# Fitting a helical minibinder to the loops of slr1840

A protein surface that mixes nonpolar side chains, charged groups and exposed backbone poses a chemical problem. A binder has to cover the nonpolar parts while offering partners to any polar groups it takes away from water. Such a surface, formed largely by loops, was the site addressed here on slr1840, an uncharacterized protein from Synechocystis sp. All structures and outcomes below were computed rather than measured, so each statement about binding is a prediction from a modeled interface.

Target sequence: MRQILIAPDSFKGTLSAGEVCQIALDVLAPEFDCVAHPLADGGEGTLEAIANNLDGQWQTVRVQGPLPDQTVDACYLWLPQEETAVIEMARASGLPLVPVGEHNPEIATSYGTGELITHAARRGAKQIQLAIGGSATNDAGLGLLMALGWQFLDSQGQSVGWGGQALGKVAEIIPPVLNAFPQVTVLCDVTNPFYGANGAAQVYAPQKGADPAMVQRLDQGLRHFARVVREFDGFEINFPRAGAAGGMGGGVAWALETKIESGFTAIAKLTQLEQAMAGCDLVITGEGCFDHQSPQGKVVGGVLELAKKINKPAIIVAGQCQLSQTVLPNVLKIFSLVGPDMPLEKALQHPQTALKKRLVQVKQYLIQSQN

Starting binder: SDEVEELASQIQYLAKLIFYIANYLKKRGDKDAADKLRELAPRIEDLAEKFEETGNPEYLKQVAELVEEVAELIDEILEMAEKTGDPHLAKFAETLAEFIEELAERLEK

Here is the predicted structure of the unmutated complex.
Amino acid sequence: MRQILIAPDSFKGTLSAGEVCQIALDVLAPEFDCVAHPLADGGEGTLEAIANNLDGQWQTVRVQGPLPDQTVDACYLWLPQEETAVIEMARASGLPLVPVGEHNPEIATSYGTGELITHAARRGAKQIQLAIGGSATNDAGLGLLMALGWQFLDSQGQSVGWGGQALGKVAEIIPPVLNAFPQVTVLCDVTNPFYGANGAAQVYAPQKGADPAMVQRLDQGLRHFARVVREFDGFEINFPRAGAAGGMGGGVAWALETKIESGFTAIAKLTQLEQAMAGCDLVITGEGCFDHQSPQGKVVGGVLELAKKINKPAIIVAGQCQLSQTVLPNVLKIFSLVGPDMPLEKALQHPQTALKKRLVQVKQYLIQSQN
Amino acid sequence: SDEVEELASQIQYLAKLIFYIANYLKKRGDKDAADKLRELAPRIEDLAEKFEETGNPEYLKQVAELVEEVAELIDEILEMAEKTGDPHLAKFAETLAEFIEELAERLEK
């Protein structure tokens, strides 16, 4: 009996990675020995994917939301056996928390994410995995750092306050004493620098509610902050990936000496994907990719690279797929949810049915290929 | 060892904190205190590196002497900050003094 690893991303907007795994188990497990290993790339669904793989404890903390007068109940995942906390910035400082029409990266703060980090450190975390996707902020992590005890003062010795608007006011920095602080790893997949034409403000602030004048003010604030940091301790904050999450990547790299990893790599290491895959004969992976124009996702790509590395055959199940088997020699077959018997609109309306139908075809293919 | 690496890391962190408070004092015009701290920080850093590389406890004895000098300077800075009403300096000096006391106790062991 073949052992099959089911290692998908979520089908975003339709099915979680856990739901994809369950549907696959229901279809395949009677005939095959299946192991569920739901994955994520550091974005939406990351905590849930990890919780499906590891014994974790959800921690809910009332923290500062992205708007100054807003509090939120934000959760993170505590992994006591790994002495690790997994925190999604977006749960405390994310764009979805901001009401429609109130998006403003000049005022949005990352302070609540700092409060989650403080809570995790006090819980005994030795490691923190910080996913920074989906932020509402362009404050370079200023709010986060203030929650950890950093003081950012203007030329008159007063606190600069919160938000992207505060960056240009910083004249002096006073750090806290952080004794025995956990190692923070930022989960980051973008390469944007801190400021400039490809920087945090120019590329990402518009989707957070910035008009062109605000984008210019935010970019200038980031440039000013970079200069103050360089004068403070010589750190060059404008490096690749520093612009992630409104400059958070740069701010925490400077202040907390963070490590940076891709979201997939960090999750794969934490959930021991390679060990799970080595114990199986075949990998089934997949993603929702219902936009025919989109390239292969990071989870599918990462699973296929690992499968190639350890010589495991793979099957792909996707919403719509543009991949060529000649680019991926270890891929036995690609199944698309959308096809002549399942139009796009129907697949989006009934994603569970569409997936079940294709997984039945995967099952038939596997039975027929077992000579 | 893990204990050598951990202790060396704490000593290196102290040198970094001394550098920060010295720069703050320089901007405020407190040149005497800033110069004294700026002289001590690189000596502490150098000894921490030598201890990390060799594990030789004689470097810790030298560090302990410098830590006592730093502790005295930080206590004076804290008193000055409280008298002059600089709450930011006072907060930093107070938390730094606590860290120094913990480190000094560890160096005695």

The 109-residue minibinder initially met the target with two helices. On helix 1, Tyr13, Leu17, Tyr20 and Tyr24 lay along the target stretch from Glu172 to Leu178, and Lys16 formed a salt bridge with target Glu257. On helix 4, Phe92, Thr95 and Phe99 gathered around target Val177. Each trial was compared with the parent sequence, meaning the best design up to that point.

## Helices 1 and 4 along the target's Pro175–Val177 loop

The first trial, Thr95Phe, gave much lower predicted affinity. The binder's threonine had rested against target Val177, whereas the phenylalanine variant had no reliable placement on the target. A rigid ring may have been hard to fit between binder Phe92 and Phe99, but an uncertain pose supplies no trustworthy contacts with which to check that idea.

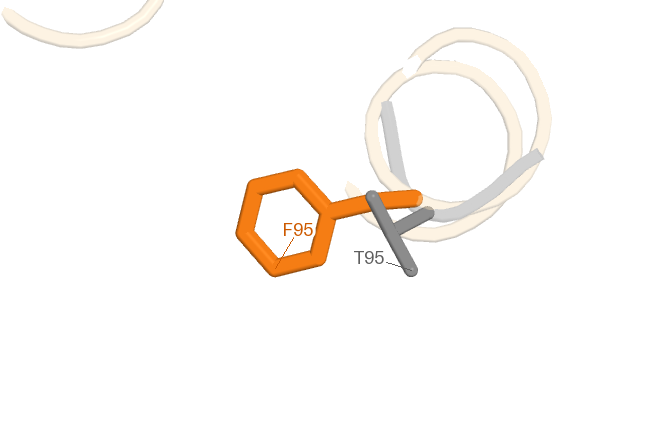
Thr95Phe is shown with the old binder overlaid on the new pose, the old side chain gray and the new one orange; target residues, blue in the close-ups, are too distant to appear here. In every panel, a dashed line is a polar contact in that particular model; a bond that most other predictions lack is treated as absent in the text.

With Thr95Lys, predicted binding was greatly reduced. The contact with target Val177 gave way to an uncertain pose. Lysine is flexible, so rigidity could not be the whole story at this position; its charge may have been costly beside a nonpolar valine.

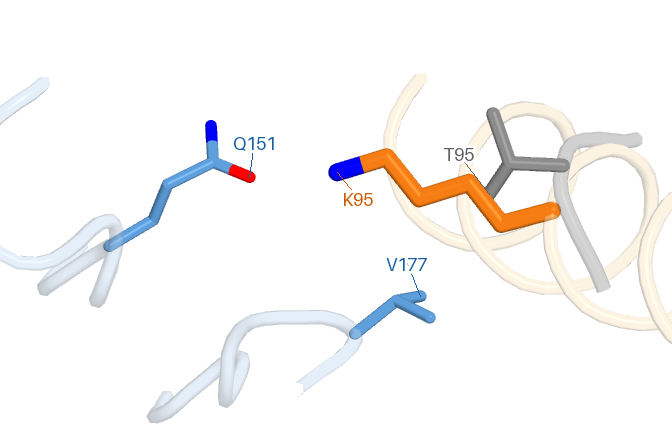
Thr95Lys is shown with target Gln151 and Val177, the old binder overlaid on the new pose.

Tyr20Met, on helix 1, sharply lowered predicted affinity. The tyrosine had lain against target Pro175 and Phe232 and hydrogen-bonded to Asp233, while the variant could not be docked with confidence. Methionine is nonpolar but lacks a flat aromatic face, which probably suited the two target rings.

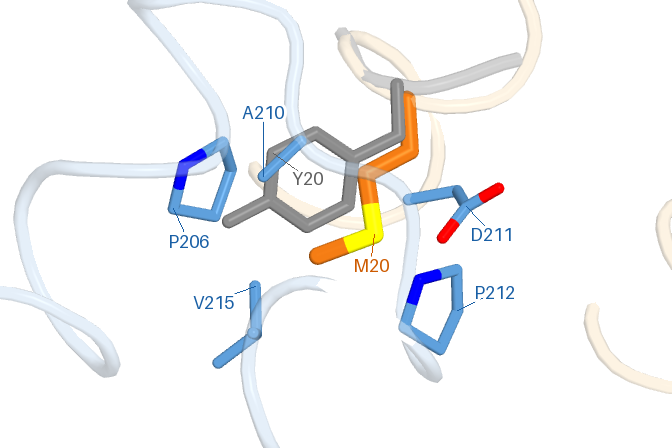
Tyr20Met is shown with target Pro206, Ala210, Asp211, Pro212 and Val215, the old binder overlaid on the new pose.

Thr95Gln greatly improved predicted binding and was carried into the parent sequence. Like threonine, glutamine touched target Val177, but the binder shifted. Its Glu5 gained a salt bridge with target Lys259, its Gln10 a hydrogen bond to the backbone of Asn179, and its Gln12 a contact with Glu257. In exchange, binder Tyr13 and Tyr20 lost their hydrogen bonds to the target's Leu178 backbone and Asp233, respectively, and binder Tyr24 left target Ile174.

Being flexible and uncharged, glutamine may have allowed a seating that phenylalanine and lysine did not. The local contact alone did not explain the gain, which is a reason to inspect the whole interface after any edit.

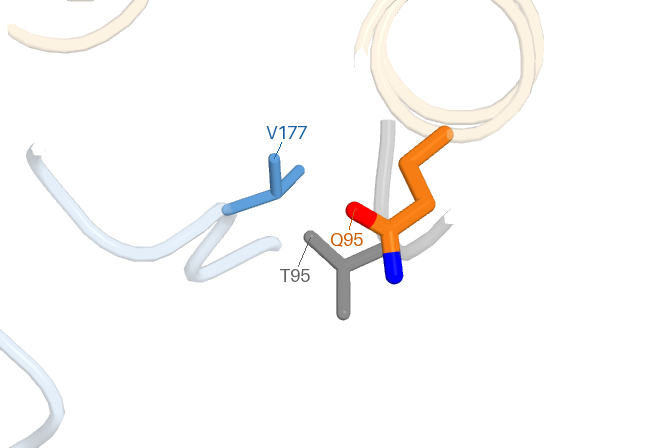
Thr95Gln is shown with target Val177.

## Position 45 and the middle of helix 1

Predicted affinity was much lower after Glu45Tyr. This glutamate, on binder helix 2, had sat near target Glu257, where the two negative charges would be expected to repel. Tyrosine removed that pairing, yet no dependable complex emerged, so relieving the repulsion was apparently not enough.

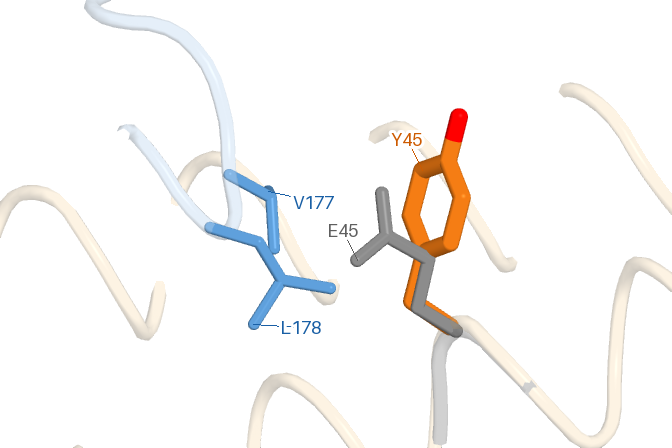
Glu45Tyr is shown with target Val177 and Leu178, the old binder overlaid on the new pose.

Lys16Arg strongly reduced predicted binding. In the parent sequence, the lysine touched target Trp150, Phe232 and Ala255, formed salt bridges with Asp233 and Glu257, and hydrogen-bonded to the backbone of Trp254. Arginine kept the charge but left the pose unresolved. Its broad guanidinium group probably could not fit where a slim chain and compact amino tip had served so many partners.

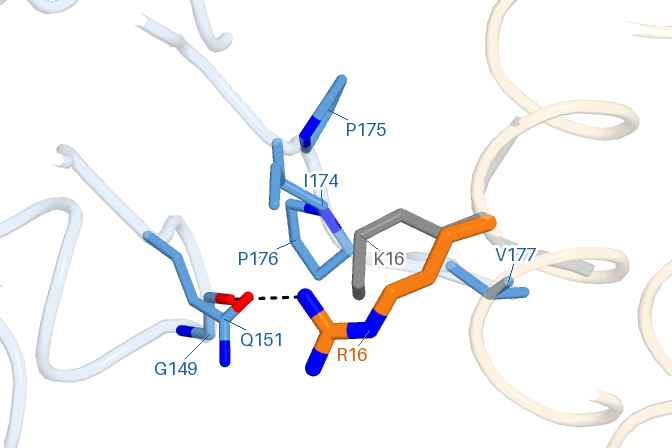
Lys16Arg is shown with target Gly149, Gln151 and Ile174 through Val177, the old binder overlaid on the new pose.

Tyr13Ile also gave far lower predicted affinity. The binder's tyrosine had nestled against target Trp150 and Leu178, with a hydrogen bond to the backbone of Pro176. No convincing pose remained with isoleucine, plausibly because this shorter, branched side chain offers neither a ring nor a hydroxyl.

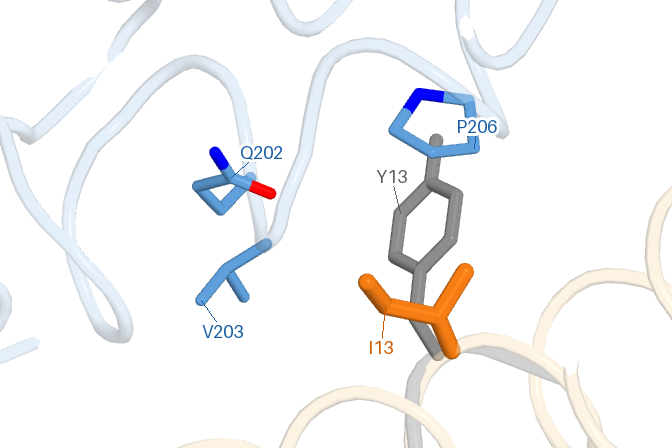
Tyr13Ile is shown with target Gln202, Val203 and Pro206, the old binder overlaid on the new pose.

For Glu45Asn, predicted binding was much reduced. Asparagine removed the like charge near target Glu257 but found no stable partner, and the binder moved. The contacts that its Glu5, Gln10 and Gln12 had gained with Thr95Gln disappeared. Binder Tyr13 and Tyr20 now hydrogen-bonded to the target backbone at Leu178 and Ile173, and binder Tyr24 met target Glu172, but these additions evidently did not compensate.

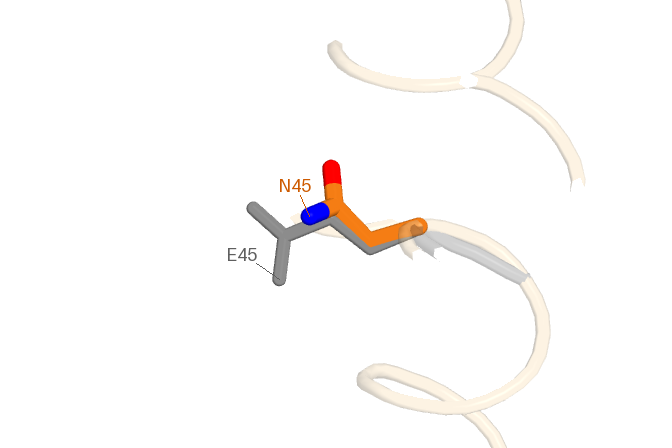
Glu45Asn is shown with the old binder overlaid on the new pose and no target residue near enough to draw.

Glu45His gave higher predicted affinity and joined Thr95Gln in the parent sequence. Where glutamate had faced a like charge, histidine formed a hydrogen bond with target Glu257. Tyrosine and asparagine can also donate hydrogen bonds, so histidine's advantage probably lay in having a suitable reach and geometry.

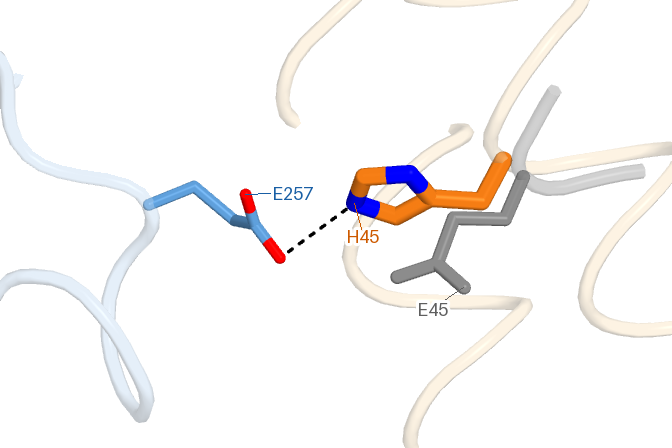
Glu45His is shown with target Glu257.

With Leu17Met, predicted affinity fell steeply. The binder's leucine had fitted against target Pro175 and Val177, and the methionine variant had no well-defined binding mode. Both residues are nonpolar and similar in size, which suggests that leucine's branched shape mattered.

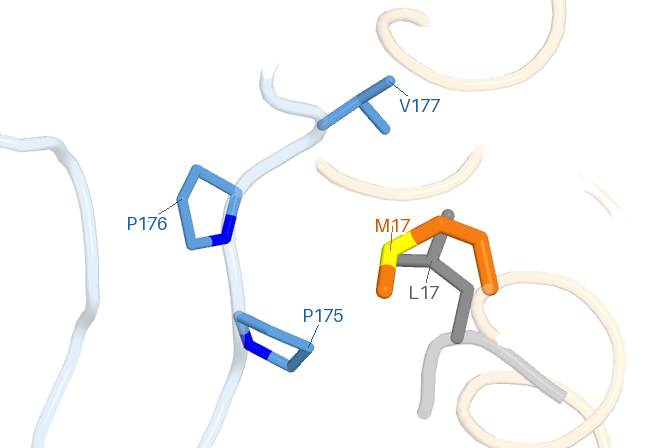
Leu17Met is shown with target Pro175, Pro176 and Val177.

## Helix 1 around target Glu257

Ser9His + Gln12Arg improved predicted binding, and both edits were carried forward. Binder Ser9 had hydrogen-bonded to target Gln183; histidine instead leaned on Gln183 and Glu257 and bonded to the backbone of Leu256. Binder Gln12 had simply touched target Glu257, whereas arginine added a salt bridge and a hydrogen bond to that residue's backbone. Binder Lys16 also gained packing against Glu257. Surrounding this acidic residue more fully probably helped, although neither edit was tested alone and the credit belongs to the pair.

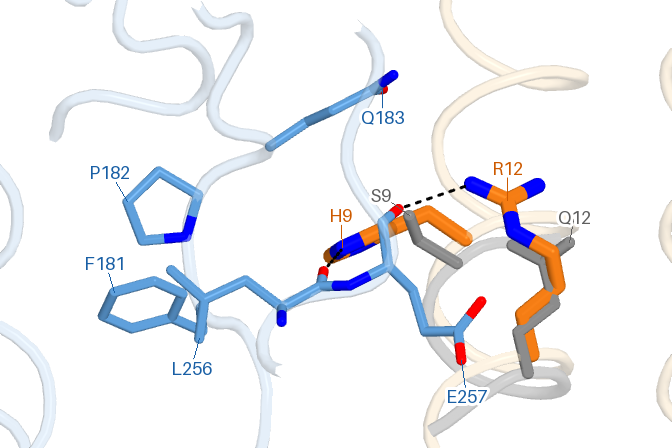
Ser9His + Gln12Arg is shown with target Phe181, Pro182, Gln183, Leu256 and Glu257.

Lys16Trp + Phe92Met left predicted affinity far lower. Binder Lys16 had linked target Asp233 and Glu257, and binder Phe92 had covered target Val177; with both replaced, the pose became uncertain. Bulky, neutral tryptophan cannot make lysine's salt bridges, but losing the ring at position 92 may also have contributed.

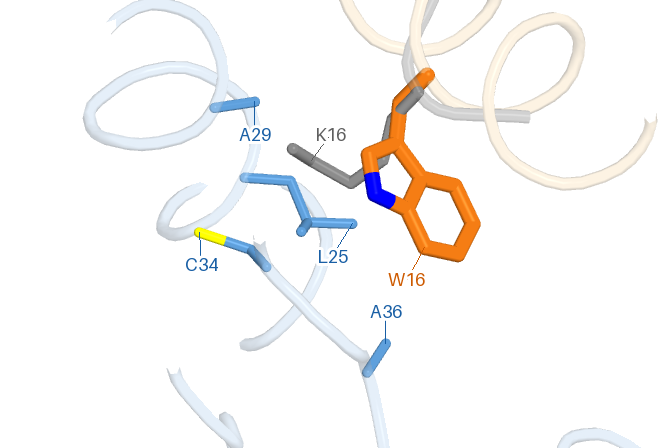
Lys16Trp is shown with target Leu25, Ala29, Cys34 and Ala36, the old binder overlaid on the new pose.

Predicted binding was greatly reduced by Lys16Tyr. The lysine's salt bridges and backbone hydrogen bond gave way to no credible arrangement, even with binder Phe92 intact. Taken with the arginine and tryptophan variants, this suggested that the position needed both a positive charge and a slender shape.

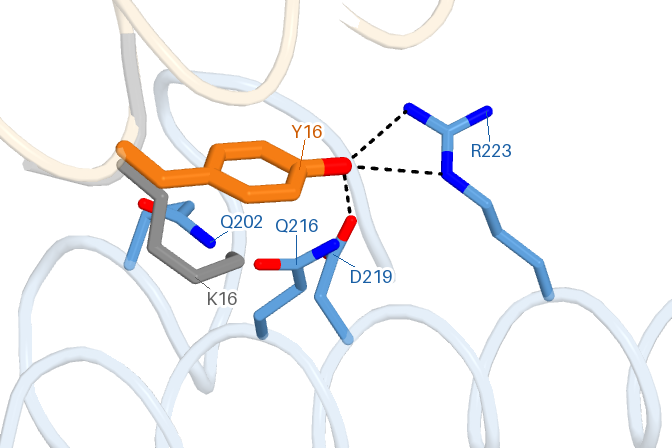
Lys16Tyr is shown with target Gln202, Gln216, Asp219 and Arg223, the old binder overlaid on the new pose.

His9Ser + Arg12Val produced much lower predicted affinity. The replaced residues had engaged target Gln183, Leu256 and Glu257, and the variant could not be placed reliably. An earlier parent sequence had docked with Ser9 and differed from this variant only in having glutamine at position 12. That implicated valine, which is short, has no side-chain hydrogen-bonding group and is less favorable in helices.

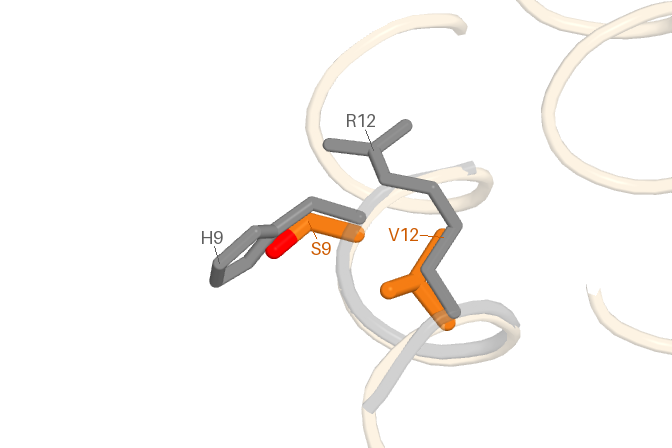
His9Ser + Arg12Val is shown with the old binder overlaid on the new pose and no target residue near enough to draw.

## The whole interface

The best design overall carried Ser9His + Gln12Arg + Glu45His + Thr95Gln. Its predicted affinity was far higher than that of the starting binder, and its interface was modeled with confidence.

Final binder: SDEVEELAHQIRYLAKLIFYIANYLKKRGDKDAADKLRELAPRIHDLAEKFEETGNPEYLKQVAELVEEVAELIDEILEMAEKTGDPHLAKFAEQLAEFIEELAERLEK

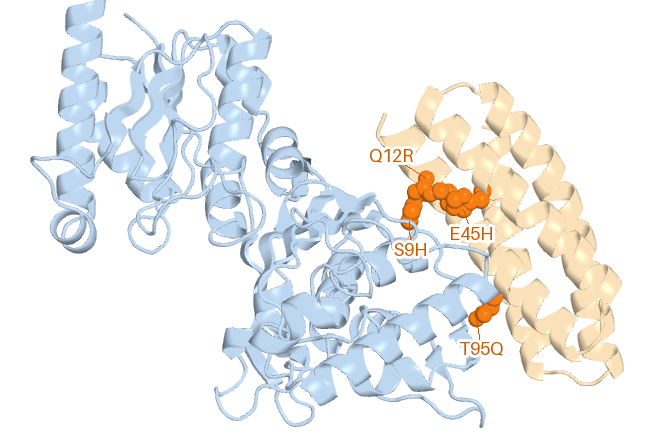
The final complex is shown with the target pale blue, the binder pale orange and the side chains that differ from the start as orange spheres.

The predictions favored a binder anchored by helix 1, with lysine at position 16 between target Asp233 and Glu257. Around Glu257 they favored well-placed hydrogen-bond donors and positive charge: histidine at binder position 45, and histidine and arginine together at 9 and 12. Along the target's nonpolar loop, they preferred tyrosines at binder positions 13 and 20, leucine at 17, and neutral, flexible glutamine at 95, flanked by Phe92 and Phe99.

They disfavored broader side chains at binder position 16, even positively charged arginine, along with loss of the rings at 13 and 20, methionine at 17, valine at 12, and phenylalanine or lysine at 95. At position 45, removing the like charge improved predicted binding only when the replacement also formed a hydrogen bond with the target.